Mutating a nanobody against a NadR/Ttd14 AAA domain-containing protein

The starting design is a 118-residue nanobody that lies across helices, a strand and nearby loops of its target, a NadR/Ttd14 AAA domain-containing protein from a Chloroflexota bacterium. All structures and binding outcomes here are computed predictions, not measurements.

Target sequence: MKDDDPARASQPEHTPLIAIVGPCASGKTTLASALRDQGYNARAIAQEHSNIRDLWQKFSHADVLVYLDVSLEGTRERRPAGRFDQERLAIQTKRLGHARQHSDLYIHTDHLRREDVLDYVLAYLGDQQAS

Starting design: QVQLQESGGGLVQAGGSLRLSCAASGTSVSINNMGWYRQAPGKEREFVATIFSIGIPLYADSVKGRFTISRDNAKNTVYLQMNSLKPEDTAVYYCAVDDRSEGHKRYWGQGTQVTVSS

The two are predicted to dock like this:
Amino acid sequence: MKDDDPARASQPEHTPLIAIVGPCASGKTTLASALRDQGYNARAIAQEHSNIRDLWQKFSHADVLVYLDVSLEGTRERRPAGRFDQERLAIQTKRLGHARQHSDLYIHTDHLRREDVLDYVLAYLGDQQAS
Amino acid sequence: QVQLQESGGGLVQAGGSLRLSCAASGTSVSINNMGWYRQAPGKEREFVATIFSIGIPLYADSVKGRFTISRDNAKNTVYLQMNSLKPEDTAVYYCAVDDRSEGHKRYWGQGTQVTVSS
Repeated sequence: MKDDDPARASQPEHTPLIAIVGPCASGKTTLASALRDQGYNARAIAQEHSNIRDLWQKFSHADVLVYLDVSLEGTRERRPAGRFDQERLAIQTKRLGHARQHSDLYIHTDHLRREDVLDYVLAYLGDQQAS
Repeated sequence: QVQLQESGGGLVQAGGSLRLSCAASGTSVSINNMGWYRQAPGKEREFVATIFSIGIPLYADSVKGRFTISRDNAKNTVYLQMNSLKPEDTAVYYCAVDDRSEGHKRYWGQGTQVTVSS
């Protein structure tokens, strides 16, 4: 029986681990699910709830970091009852600071459809040539 | 200091064309996500097009096939070529940049009016 090292090496050798971060209401869970449906190893990381500035790096060892951003206005459209949620968004944005600066892909999601976000990520991964 | 200046708006008849320009200073169009948005009177601002830092464009469904976003890195300028214009395209058009040197802080231009008459 082979050890875990050979089995880990026999995983798709070029399939990156894709970490997705962003504030609440940014759509990171939806994007992670859509990427997994396409066969990618994608995970939403709860960086916005962590005081560990680089949780995304320590927890996931991501090969690709995707940052999905949303403005206060965008948050209000998605969560209308969350009026005056500016302080919570600011706290989450501060927690996300390190990930924001180290993101490989940054997407301001206001006014974008979920399909648009997915298309951009797939284009970065080189899938535009394959699709 | 990041500044965006839109130009090229005006009055045009339906079916006509306009080319908008967005000249950037204090930031680089070649390394940042750049976009066009529009806002008609009494309506919310809506997405029109983005050219991502890697050079790949994305369009709103309402403008696909009619509008083309492009950039000229030497002039530090982003363009929106608008063809087959419709009265529904009437709006103030805004340029935007997500400046990665400031953690992708969003900056807006002041806007340029596009009016499409029947």

Numbering runs sequentially along each chain, without an antibody scheme. In the binder's CDR2 loop, F52, I54, I56 and L58 line the target helix carrying D116, Y120, A123 and Y124. In CDR3, D98 and H104 rest against target Y106, and R106 against target H108. Framework residues Y37 and F47 meet target H111, while binder D61 forms a salt bridge with target R113. This design begins as the current lead.

Could L to R at position 58 boost the binder's affinity? No, it is predicted to reduce binding. Binder L58 rests against target D116, and although arginine could in principle pair with that acid, the variant has no reliable placement on the target.

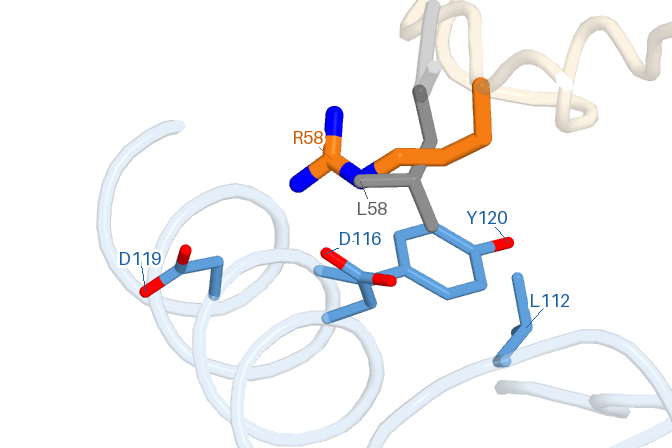
L to R at position 58, with the old side chain gray, the new one orange, and target L112, D116, D119 and Y120 blue. The close-ups each come from a single predicted structure, whose polar contacts are dashed; the text goes by what most predictions agree on, which may be fewer bonds.

Is L to N at position 58, with G to K at position 103, an upgrade over the current lead? No, it is a predicted downgrade. In the lead, binder L58 contacts target D116 and the backbone of binder G103 hydrogen-bonds to target R100. The variant's docking is uncertain, and either mutation could be responsible.

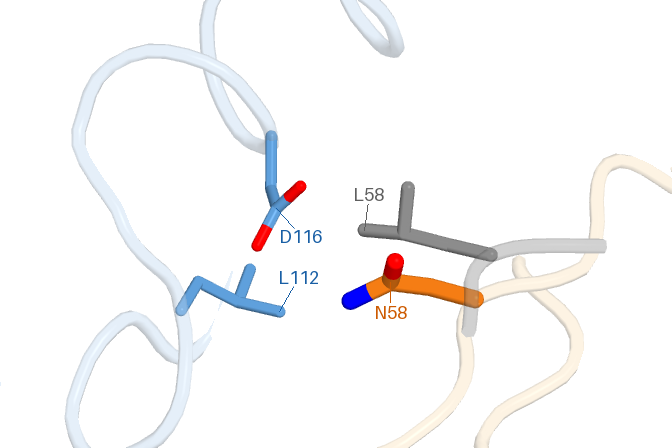
L to N at position 58, near target L112 and D116.

Does I to T at position 56 make this a better binder? No, it is predicted to be about the same. Isoleucine sits against target A123, whereas threonine only grazes it, suggesting that this hydrophobic contact contributes little.

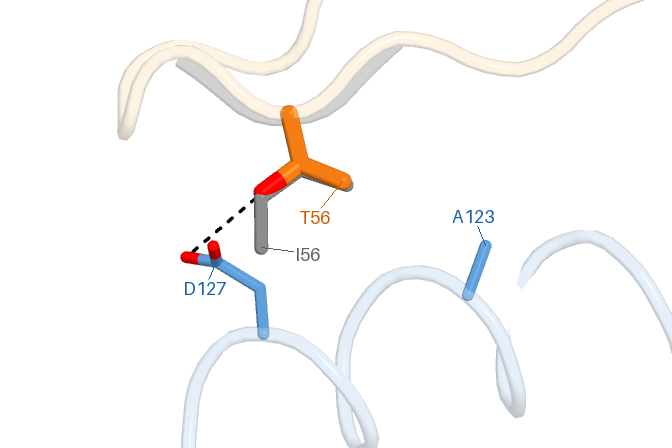
I to T at position 56, near target A123 and D127, with the old binder overlaid on the new pose.

Would S to A at position 101 make binding worse or better? Neither, by prediction. Serine and alanine both lack a consistent target contact here, so the hydroxyl appears dispensable. The starting design remains the current lead.

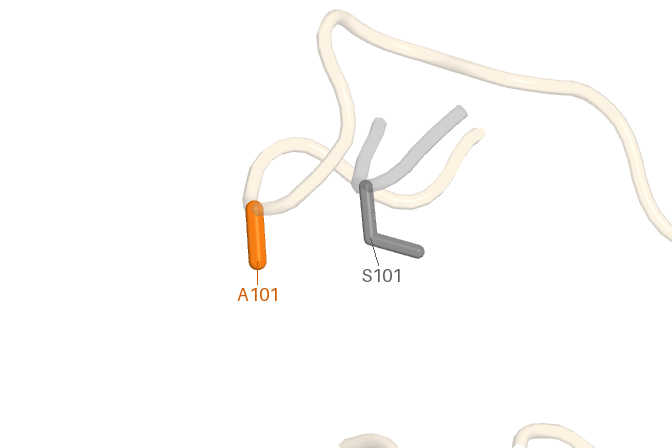
S to A at position 101, with no target residue near enough to show.

Could F to L at position 52 strengthen binding? No, it is expected to weaken it. The ring of binder F52 lies against target Y120, and with leucine no dependable binding mode emerges. A smaller, nonaromatic side chain may cover the tyrosine too poorly.

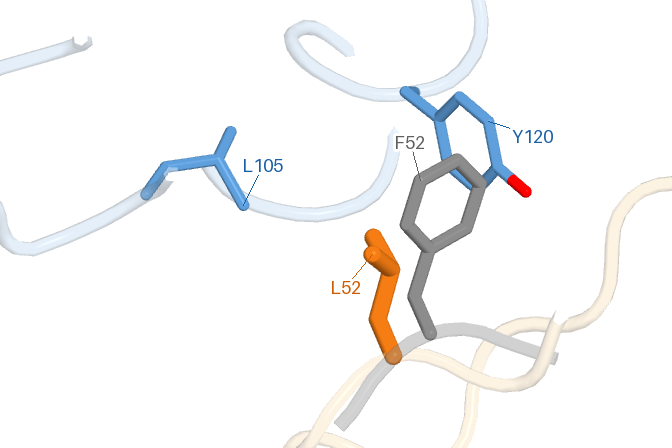
F to L at position 52, beside target L105 and Y120.

Is I to T at position 56, with L to Y at position 58, an upgrade? Yes, it is a predicted upgrade, and both mutations enter the current lead. Where leucine leaned on target D116, Y58 hydrogen-bonds to that residue's backbone and spreads over target D119, Y120 and A123. Binder T56 replaces packing on target A123 with a hydrogen bond to its backbone. Elsewhere, binder F52 reaches target Y124 and binder D98 gains a hydrogen bond to target H108, while binder N33 loses its bond to target Y106. Since T56 alone changes little, the gain probably comes from tyrosine's broad coverage of the helix, by itself or in cooperation with threonine.

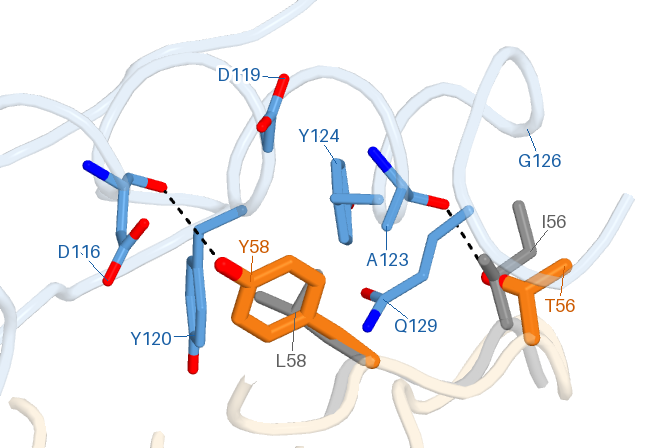
I to T at position 56 and L to Y at position 58, along target D116, D119, Y120, A123 and Y124, with the old binder overlaid on the new pose.

Does T to A at position 50 make a better binder? No, a worse one, as modelled. Binder T50 nestles against target Y120, while alanine keeps no regular contact. The hydrogen bonds from binder D98 to target H108 and from binder H104 to target S103 also disappear, so threonine may help seat the wider interface.

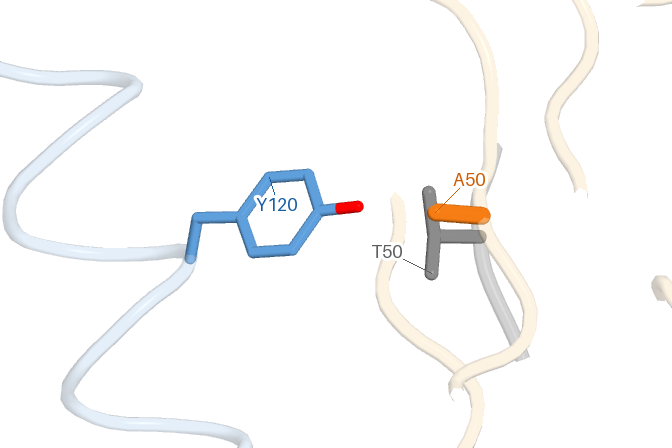
T to A at position 50, beside target Y120.

Hypothetically, would D to I at position 98 make binding worse or better? Far worse, according to the prediction. Binder D98 lies against target Y106 and hydrogen-bonds to target H108. The isoleucine variant cannot be placed with confidence, plausibly because its nonpolar side chain offers the histidine no bonding partner.

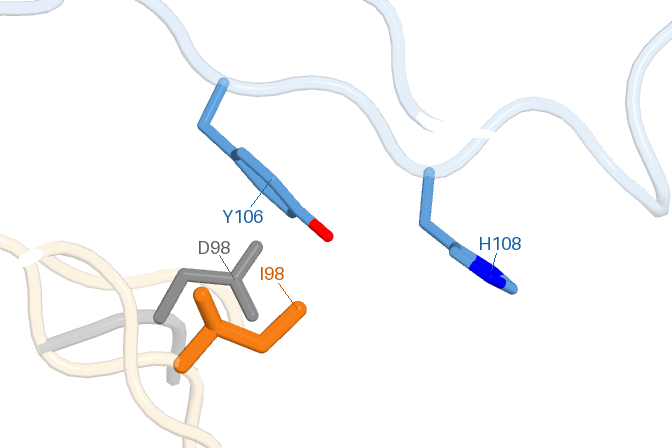
D to I at position 98, beside target Y106 and H108.

Could Y to T at position 58, with E to H at position 102, boost affinity? No, predicted binding falls sharply, with no clear docking arrangement. In the lead, binder Y58 spans the target helix from D116 to A123, whereas binder E102 merely brushes target Q101. Losing the ring is the likelier cause, though the mutations are not tested separately.

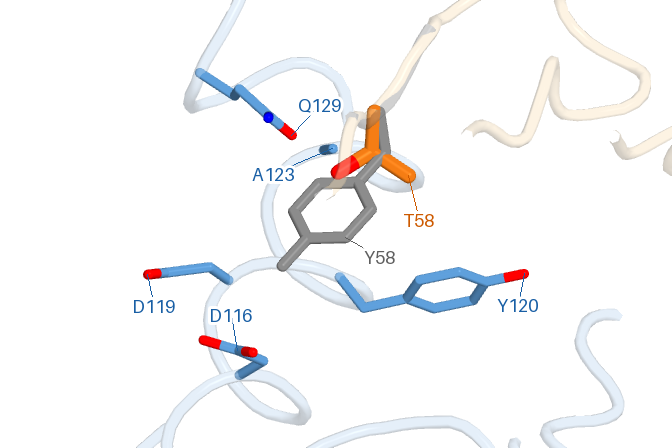
Y to T at position 58, near target D116, D119, Y120 and A123, with the variant overlaid on the earlier pose.

Is F to S at position 52, with Y to L at position 58, an upgrade over the current lead? No, it is a large predicted downgrade. Binder F52 covers target L105, Y120, A123 and Y124, and binder Y58 also presses on Y120 and A123. Removing both rings probably strips too much packing from the helix, and the variant finds no convincing fit. Each mutation's share is unknown.

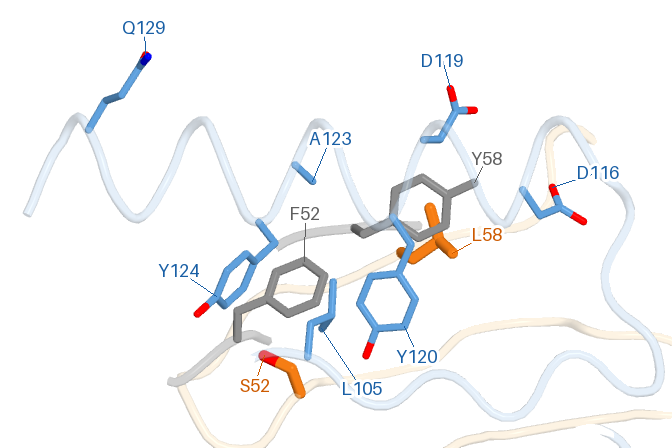
F to S at position 52 and Y to L at position 58, near target L105, D116, Y120, A123 and Y124.

Does I to F at position 54 improve the binder? No, it is predicted to make it worse. Isoleucine contacts target Y124, while phenylalanine also reaches Y120, A123 and D127. However, the binder shifts: its F47 and T50 leave target Y120, and its F52 leaves target L105. Despite new hydrogen bonds from binder N33 and Y58, the bulkier residue seems to displace more useful packing than it adds.

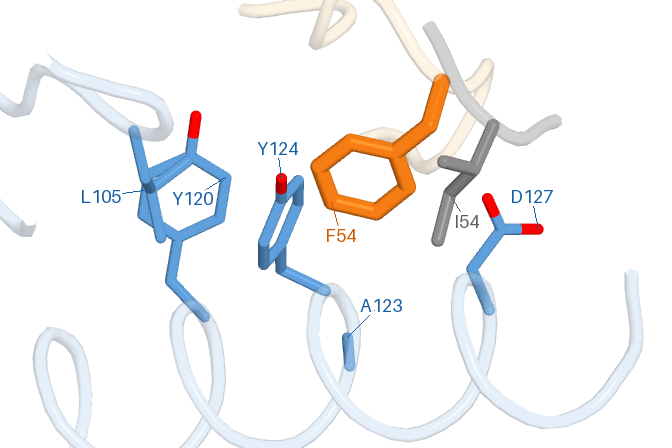
I to F at position 54, among target L105, Y120, A123, Y124 and D127.

Would P to L at position 57 make binding worse or better? Better, by prediction, and L57 joins the current lead. Proline only skims target A123, whereas the backbone of L57 hydrogen-bonds to target Q128. Binder T56 gains a bond to the backbone of target Y124, and binder S101 one to target Q101, although binder T50 loosens from target Y120 and binder D61 loses its salt bridge. Replacing proline frees a backbone NH and relaxes a rigid constraint, which may matter more than the leucine side chain itself.

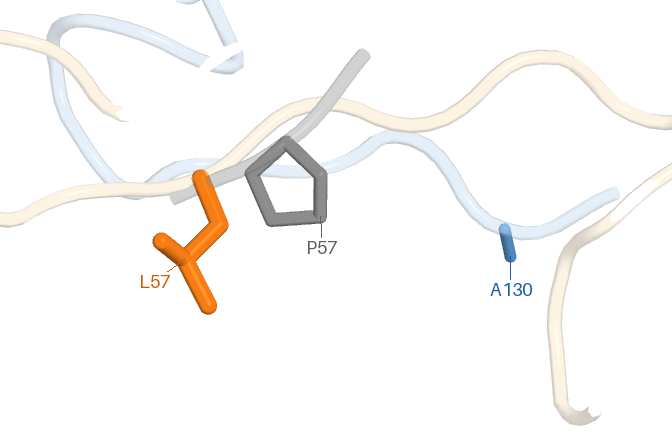
P to L at position 57, near target A130.

Could T to I at position 50 tighten binding? No, it is predicted to weaken it greatly. Threonine makes only glancing contact with target Y120 in this lead, and isoleucine sits more fully against it. Some packing is gained elsewhere, while the bond from binder S101 to target Q101 is lost. These contacts do not explain so large a drop.

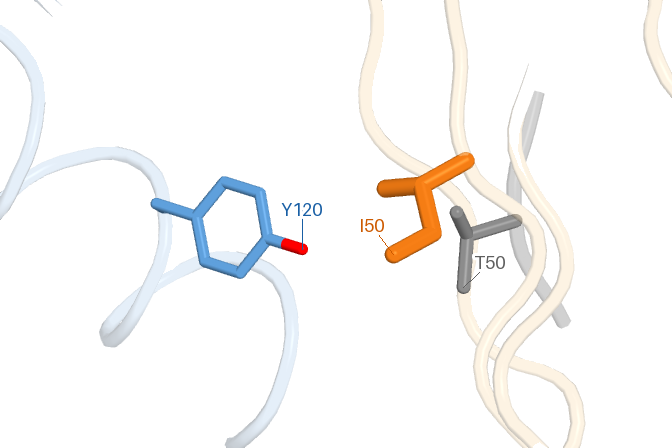
T to I at position 50, beside target Y120.

Is R to S at position 106 an upgrade? Yes, it is a predicted upgrade, and this variant becomes the current lead. Binder R106 has no stable contact in the preceding lead, and serine hardly reaches target H108. Elsewhere, binder F47 meets target L112 and binder T50 both packs against and hydrogen-bonds to target Y120, while binder S101 loses its bond to target Q101. Trimming a long, charged side chain may let the binder settle more favorably.

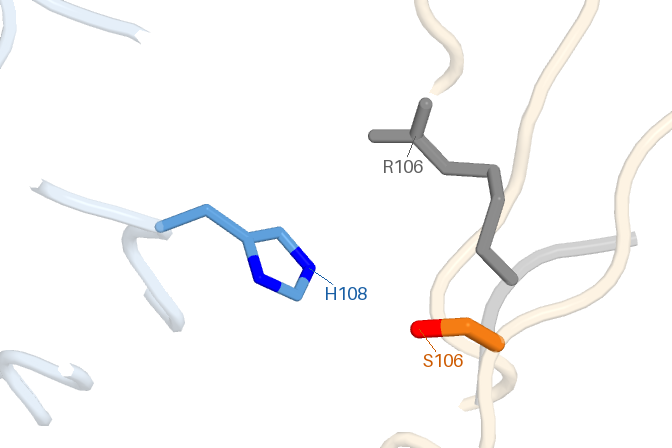
R to S at position 106, near target H108.

Does F to L at position 52 make this lead a better binder? No, a far worse one, as computed. Binder F52 fits among target L105, Y120, A123 and Y124, and leucine again leaves the complex poorly defined. The mutations accumulated elsewhere apparently cannot compensate for the missing ring.

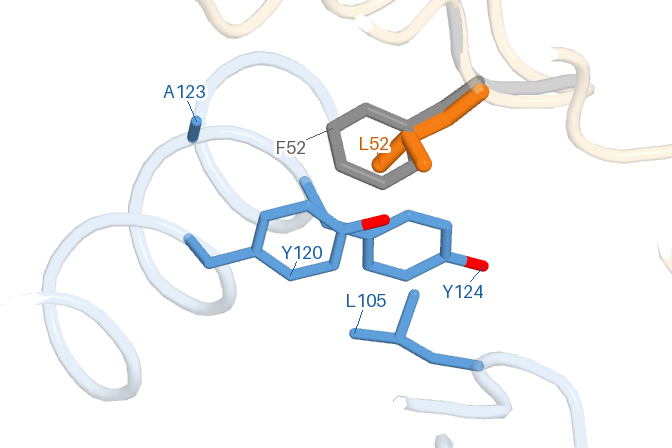
F to L at position 52, among target L105, Y120, A123 and Y124, with the variant overlaid on the earlier pose.

The best design overall carries I to T at position 56, P to L at position 57, L to Y at position 58 and R to S at position 106. It is predicted to bind far better than the start, with a confidently modelled interface.

Final design: QVQLQESGGGLVQAGGSLRLSCAASGTSVSINNMGWYRQAPGKEREFVATIFSIGTLYYADSVKGRFTISRDNAKNTVYLQMNSLKPEDTAVYYCAVDDRSEGHKSYWGQGTQVTVSS

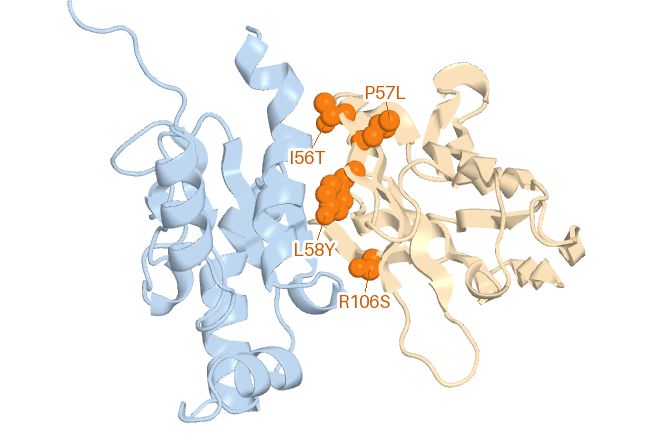
The final complex, with the target pale blue, the binder pale orange and the side chains that differ from the start as orange spheres.

The predictions favor a binder that covers the target helix around Y120, A123 and Y124 with aromatic rings, namely phenylalanine at position 52 and tyrosine at 58. Around these, they favor threonine at 50 to hydrogen-bond with target Y120, isoleucine over phenylalanine at 54, and leucine over proline at 57. Threonine at 56 bonds to the helix backbone when Y58 is present, but shows no benefit alone.

At the target strand, the predictions favor aspartate at binder position 98, facing target Y106 and H108, and a small serine over arginine at binder position 106. Binder G103 and H104 engage target R100, and framework Y37, F47 and W108 cover target H111 and L112, though none of these is tested individually. The changes to avoid are removing the rings at 52 or 58, swapping T50 for a smaller or larger nonpolar residue, adding aromatic bulk at 54, and replacing D98 with a hydrophobe such as isoleucine.